A nanobody against a WhiB regulator from Rhodococcus

A methionine lies along one helix of this target, a WhiB family transcriptional regulator from Rhodococcus. Its flexible, oily side chain has a tyrosine and an isoleucine for company, with arginines nearby. This is the site our nanobody faces.

The target sequence is: MNPENIPSIADHPNFRLASCRQVDPQTADEYWHPQRYNSAVAKMARRICQGCVILDDCRTYALKTLPEHGIWGGLDPHQIEQAAGYGGQGA

The starting nanobody is: QVQLVESGGGLVQSGDSLRLSCTASGRTSSIDVMGWYRQAPGKRRELVADITDDDVPDYADSVKGRFTISRDNTKDTVYLQMNSLKPEDTAVYYCNAFSLEYVSSYWGKGTQVTVSS

Modelled complex:
């Protein structure tokens, strides 16, 4: 798959309502781009994502683009790679 | 709605110990994560240690085996026991707390730790 053909999640019509967009920029950076993925802040970010209005679309975006950093769709990069390795499953 | 006050910083010699405390006040019933960051001049802020509300800690590799984070939920206080201090531990140490209820984090003003050789 060519990731360059995948629309940015920032173009999603409800992106401004995403849970990670509801905090100040410093908190967003520390929690959704955590220094360590087993930290309490990373666990909290994944928990908050579970209530996000665009969770499924964000997760689908992550599975298609394989971001190397950050928490996307409630998943860290290792979880994203594991889920994508099961055959690129659809929604 | 939540205020964080750090204490316990100071000037010590290499090999000494210090214990930092951070107490939350105000509307503290919903604090879910507490932790310690540090920042030395000219460096990026580092997450030193944090802890969940059910006492699961995490540590930076640079402090494992020397530092211990703990939490007293009855006092809304987090502690950082810092043993075998080194000059490279010199930094301003900041307390952070997150409330899921308010979808917000809170930061203390910081406490200076200086470790001389």
């Amino acid at each position: 798959m060519n990731p360059e053909n995948i629309p940015s999640i920032a173009d999603h019509p409800n992106f401004r309502l995403a849970s990670c967009r509801q905090v100040d920029p410093q908190t967003a950076d520390e929690y959704w781009h955590p220094q360590r993925y087993n930290s309490a802040v990373a666990k909290m970010a994944r928990r908050i994502c579970q209530g996000c209005v665009i969770l499924d679309d964000c997760r689908t975006y992550a599975l298609k683009t394989l971001p190397e950093h950050g928490i996307w769709g409630g998943l860290d990069p290792h979880q994203i790679e594991q889920a994508a390795g099961y055959g690129g499953q659809g929604a | 709605q939540v205020q964080l006050v750090e204490s316990g910083g100071g000037l010590v010699q290499s090999g000494d110990s210090l214990r930092l405390s951070c107490t939350a006040s105000g509307r503290t019933s919903s604090i879910d994560v507490m932790g310690w960051y540090r920042q030395a001049p000219g460096k990026r802020r580092e997450l030193v240690a944090d802890i969940t509300d059910d006492d699961v800690p995490d540590y930076a590799d640079s402090v494992k085996g020397r530092f211990t984070i703990s939490r007293d939920n009855t006092k809304d206080t987090v502690y950082l026991q810092m043993n075998s201090l080194k000059p490279e531990d010199t930094a301003v140490y900041y307390c952070n707390a997150f409330s899921l209820e308010y979808v917000s984090s809170y930061w203390g003003k910081g406490t200076q730790v200086t470790v001389s050789s």

Residues are numbered sequentially along each chain, without an antibody numbering scheme. All structures here are computed, and every effect comes from a prediction model's score for the interface, with nothing measured. In each round a script makes substitutions in the parent, the best design so far.

At the start, the nanobody's Asp32 and Val33 in CDR1 and Phe98 and Leu100 in CDR3 surround the target's Met44. CDR2 and part of the framework follow the target loop from Gln35 to Ser39.

Round 1 makes D50N, I51P, F98G and L100R, and the predicted loss is large. The model cannot place the variant reliably. In the parent, Asp50 hydrogen bonds to the backbone of the target's Ala40 and Val41, while Phe98 and Leu100 cover its Met44 and Ile48. Removing a charge and a ring could each be costly, as could a proline in CDR2.

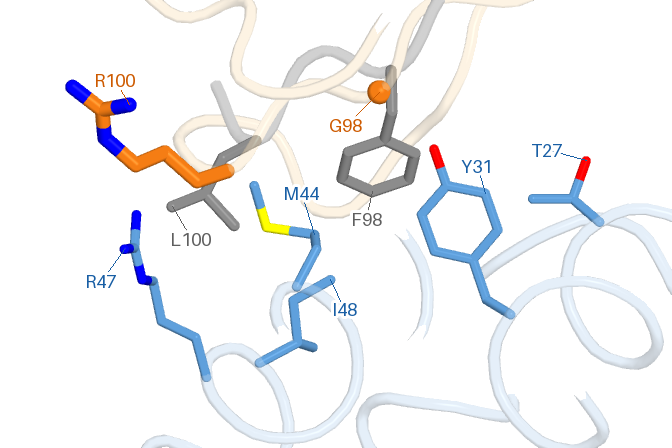
L100R and F98G near target Tyr31, Met44, Arg47 and Ile48, with old side chains gray, new ones orange and target residues blue. Only one of the repeated predictions is pictured each time, with dashes for its possible hydrogen bonds; the text goes by what most predictions agree on, which may be fewer bonds.

Round 2 pairs Y59D with F98Y, which is expected to hurt. The binder's position 59 loses its backbone hydrogen bond to the target's Arg36. Tyr98 keeps the target's Tyr31 and Met44 but lets go of Thr27 and Ile48, perhaps because its hydroxyl fits this oily patch poorly.

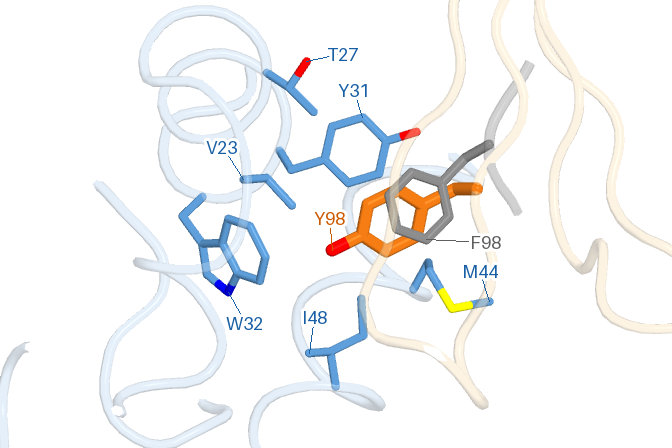
F98Y among target Thr27, Tyr31, Met44 and Ile48.

With D54E and L100E in round 3, the modelled interaction gets stronger. Position 54 in CDR2 has no lasting contact either way. Glu100 gives up the target's Ile48 but still lies against Met44. The contacts do not explain the gain, though an acid may suit the neighborhood of the target's Arg47. This becomes the parent.

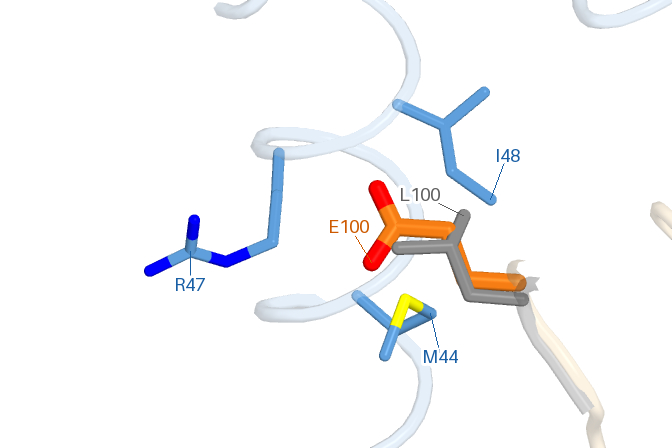
L100E beside target Met44, Arg47 and Ile48.

Round 4 brings D32N, V33L, F98L and S105I, a combination predicted to weaken binding sharply. No dependable arrangement emerges. Three of these positions border the target's Met44, so their new shapes may fit badly, and isoleucine cannot supply the hydrogen bond from Ser105 to the target's Thr27.

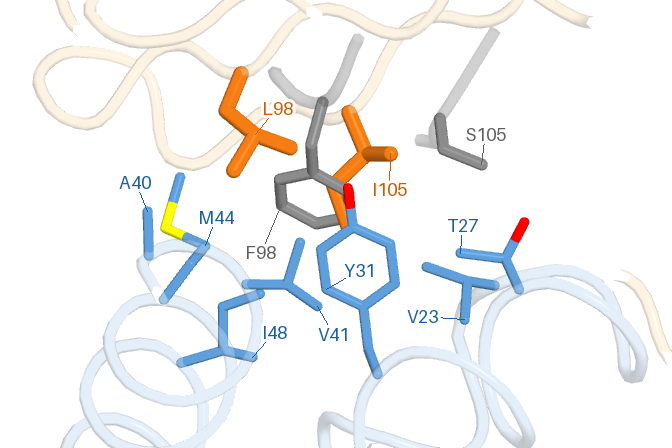
F98L and S105I with target Thr27, Tyr31, Met44 and Ile48.

V33W, T52S, Y59F and F98R make round 5 far inferior by the score. The docking is too uncertain to read. Plausibly, tryptophan crowds the space Val33 fills against the target's Ala40 and Met44, while arginine puts a charge on a largely nonpolar surface.

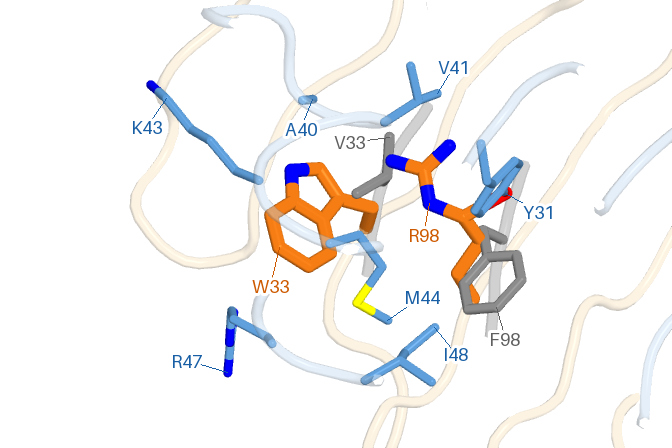
F98R and V33W near target Tyr31, Ala40 and Met44.

Round 6 tries D32N, D58S, Y59N and F98P, and the modelled interaction gets much weaker. Asn32 leaves the target's Met44, and Ser58 reduces a salt bridge with Arg36 to a hydrogen bond. Pro98 no longer reaches Thr27 or Ile48. The binder's Asn96 and Ser105 also lose their hydrogen bonds, suggesting that CDR3 has shifted.

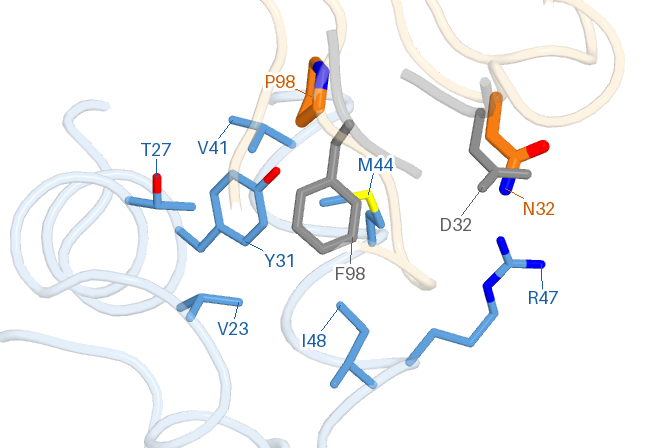
F98P and D32N with target Tyr31, Met44 and Arg47.

In round 7, A97I and S105E are expected to hurt badly. The model settles on no clear complex. Ala97 only grazes the target's Tyr31, so a bulkier residue might disturb the base of CDR3. Glutamate replaces the small serine at the target's Thr27, possibly too near the acidic Asp24 and Glu30.

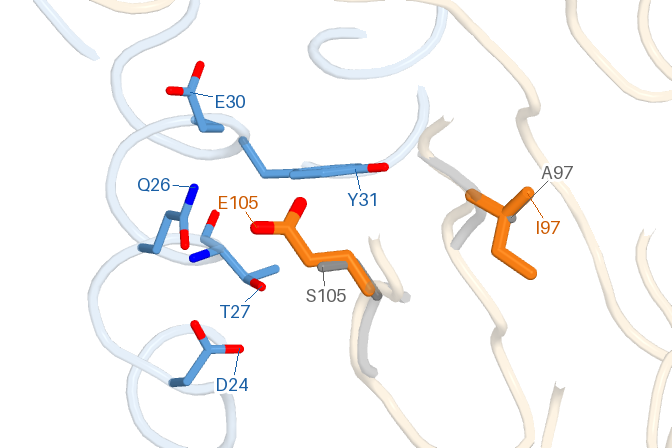
S105E and A97I, overlaid on the parent's pose, near target Asp24, Thr27, Glu30 and Tyr31.

Round 8 combines Y59F, Y102P and V103L for a predicted gain. Phe59 keeps the backbone bond to the target's Arg36, and position 102 stays off the interface. Where Val103 touches only the target's Val23, the longer leucine also reaches Gln22 and Ile48, a likely source of the benefit. The binder's Asn96 now nestles against Tyr31, and its Trp107 bonds to Thr27. All three substitutions carry forward.

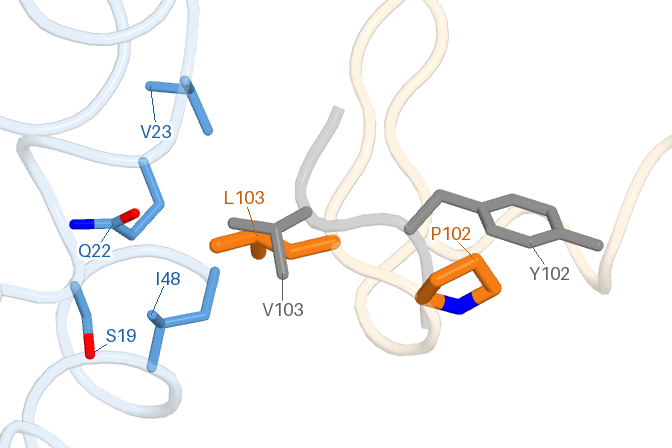
V103L and Y102P beside target Gln22, Val23 and Ile48.

Round 9, with I51Y, D58P and F59I, is predicted to weaken binding greatly. The variant's placement is unreliable. Proline removes the acid that pairs with the target's Arg36, and it may bend the neighboring backbone that bonds to the same residue.

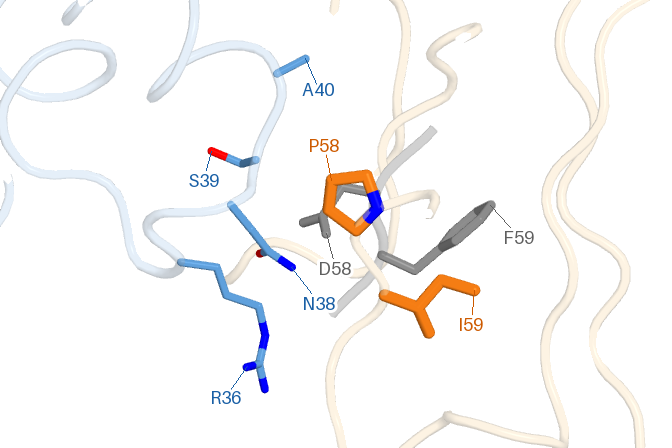
D58P and F59I along target Arg36, Asn38 and Ser39.

Round 10 makes V56E, F59Y, L103Y and S105G, and the result is superior by the score. Tyr103 keeps the leucine's contacts and adds a hydrogen bond to the backbone of the target's Ser19, so it seems to suit a spot with both oily and polar partners. Gly105 gives up the bond to Thr27. Glu56, like the valine before it, only skims the target's Lys43, and the restored Tyr59 holds its backbone bond. This is the new parent, in which both Asp32 and Glu100 form salt bridges with the target's Arg47.

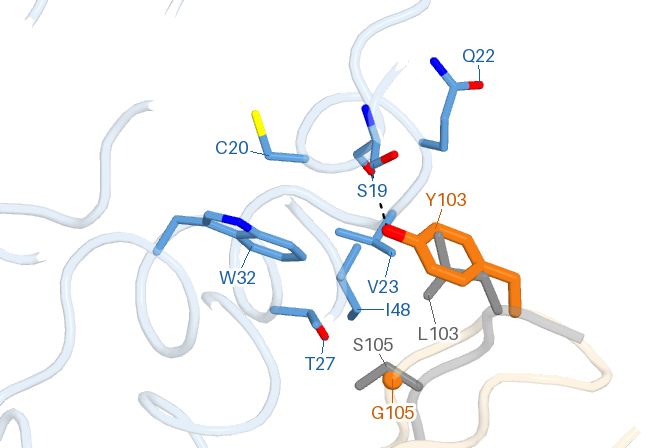
L103Y and S105G with target Ser19, Gln22, Val23, Thr27 and Ile48.

V33R, D50F and E100D bring a steep predicted loss in round 11. There is no trustworthy structure to inspect. Phenylalanine cannot make Asp50's hydrogen bonds, arginine is long and charged for Val33's small nonpolar site, and a shorter acid at 100 may miss the target's Arg47.

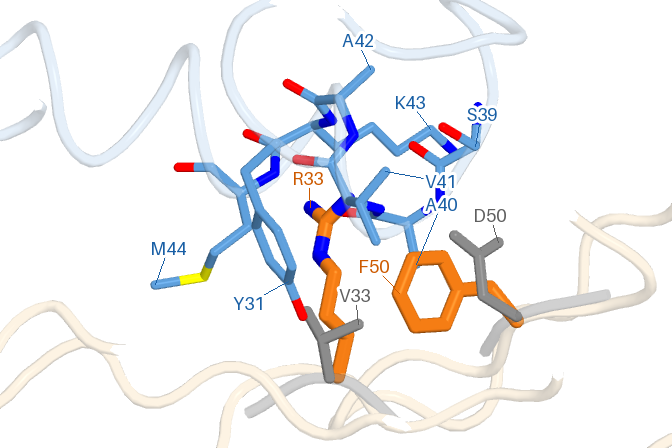
D50F and V33R, overlaid on the parent's pose, near target Ser39, Ala40, Val41 and Met44.

Round 12 introduces D32G, I51V, D58N and F98Y, and the modelled interaction weakens drastically. The binder's position is left in doubt. The acids that pair with the target's Arg47 and Arg36 go together, and the ring at 98 again gains a hydroxyl, so there are several possible causes.

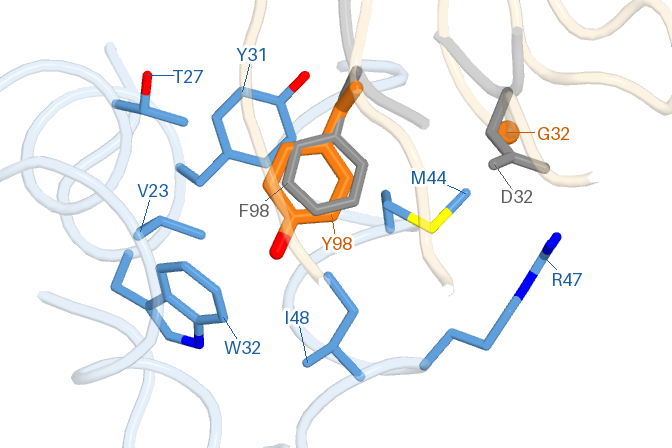
F98Y and D32G among target Tyr31, Met44, Arg47 and Ile48.

Round 13 tests D32F, V33I and D58S, which come out far inferior by the score. Ile33 extends its contacts to the target's Tyr31 and Val41, and Phe32 stays on Met44. However, the salt bridges from 32 to Arg47 and from 58 to Arg36 both vanish, and the binder's Leu47 loosens from Gln35. The extra nonpolar contact apparently cannot make up for this.

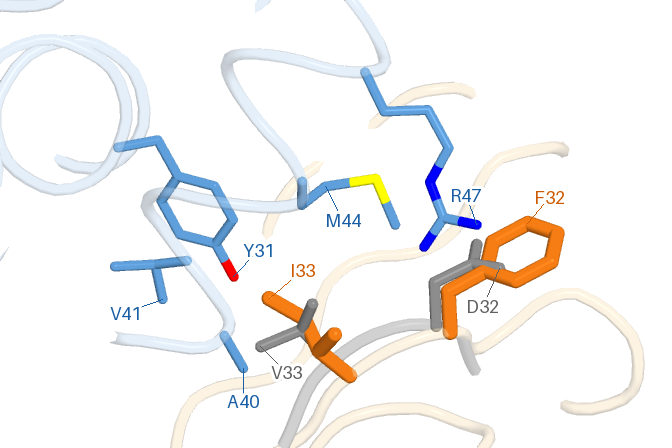
V33I and D32F against target Tyr31, Ala40, Val41, Met44 and Arg47.

D50N and E56I, in round 14, are expected to hurt a great deal. Position 56 has little contact to lose, but Asn50 drops both backbone hydrogen bonds to the target's Ala40 and Val41. These residues begin a helix, where exposed NH groups generally favor a negative charge, which may explain why an amide is a poor stand-in. The binder's Asp32 also comes away from Met44 and Arg47, and Val33 from Ala40. New bonds from its Asp61 and Trp107 do not compensate.

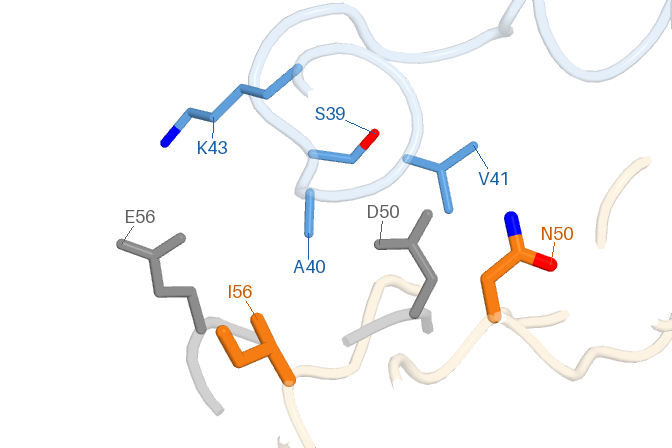
D50N and E56I near target Ser39, Ala40, Val41 and Lys43.

Round 15 applies D32S, D50H and T52I, another large predicted loss. The model finds no convincing fit. Histidine and isoleucine add bulk where Asp50 and Thr52 sit against the target's Ala40, and serine cannot form a salt bridge with Arg47.

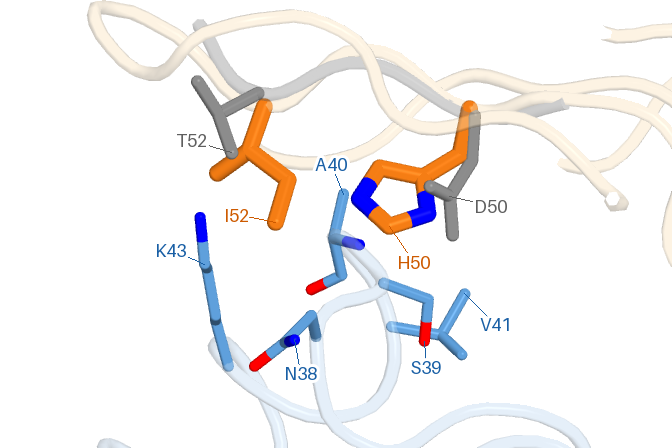
D50H and T52I, overlaid on the parent's pose, beside target Ser39, Ala40 and Val41.

In round 16, E56S and D58Q are predicted to weaken binding. Gln58 stays against the target's Asn38 and Ser39 and gains a hydrogen bond to Asn38, but the Arg36 salt bridge is gone. The binder's Leu47 again slips from Gln35. Since position 56 hardly meets the target, the missing charge at 58 is the likelier cause.

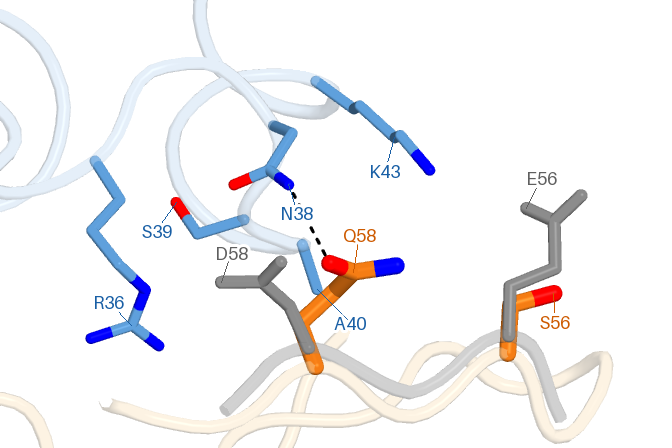
D58Q and E56S with target Arg36, Asn38, Ser39 and Lys43.

With D58N, N96L, E100D and Y103K in round 17, the modelled interaction gets far weaker. Asn58 trades its salt bridge for hydrogen bonds to the target's Arg36 and Asn38. Leu96 cannot hydrogen bond to Tyr31, and Asp100 loses the bridge to Arg47. Lys103 retains only Ile48 of the tyrosine's partners.

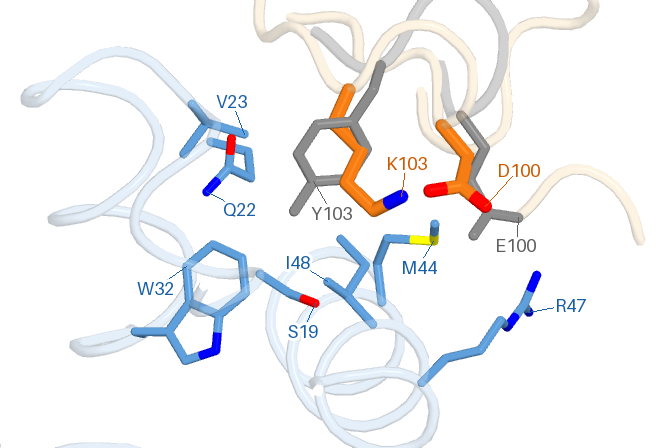
Y103K and E100D near target Ser19, Gln22, Val23, Arg47 and Ile48.

The best design overall comes from round 10. It carries D54E, V56E, L100E, Y102P, V103Y and S105G, and it is far superior to the start by the score, with a confidently modelled interface.

Its sequence is: QVQLVESGGGLVQSGDSLRLSCTASGRTSSIDVMGWYRQAPGKRRELVADITDEDEPDYADSVKGRFTISRDNTKDTVYLQMNSLKPEDTAVYYCNAFSEEPYSGYWGKGTQVTVSS

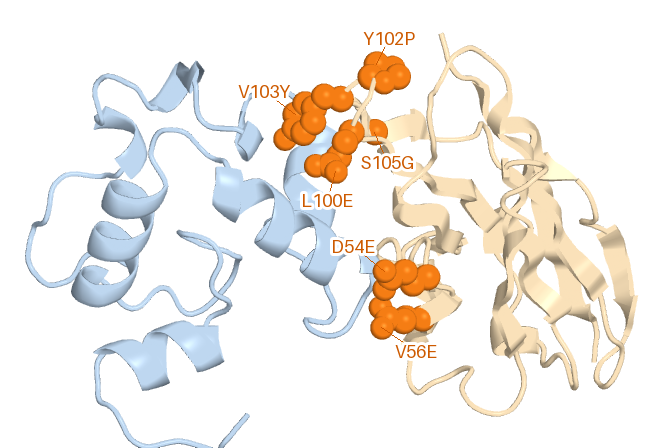
The final complex, with the target pale blue, the binder pale orange and side chains that differ from the start as orange spheres.

Since the substitutions always come in groups, the lessons about single positions are inferences. The predictions favor a nonpolar center ringed by acids. The binder's Phe98 spans the target's Val23, Thr27, Tyr31, Met44 and Ile48, with a compact Val33 beside it and Asn96 bonding to Tyr31. Asp50 meets the start of the target helix at Ala40, Asp58 pairs with Arg36, and Asp32 and the longer Glu100 share Arg47. Position 103 favors a large side chain with a nonpolar body, such as tyrosine, whose hydroxyl can reach the backbone of Ser19.

The binder's positions 47 and 59 hold the target loop through backbone bonds, and 59 accepts either aromatic ring tried. Positions 54, 56 and 102 have little contact and take substitutions, while 105 can do without its hydrogen bond. What the predictions argue against is replacing Phe98, adding bulk around the target's Ala40, or neutralizing the acids at 32, 50 and 58, even with an amide of similar shape.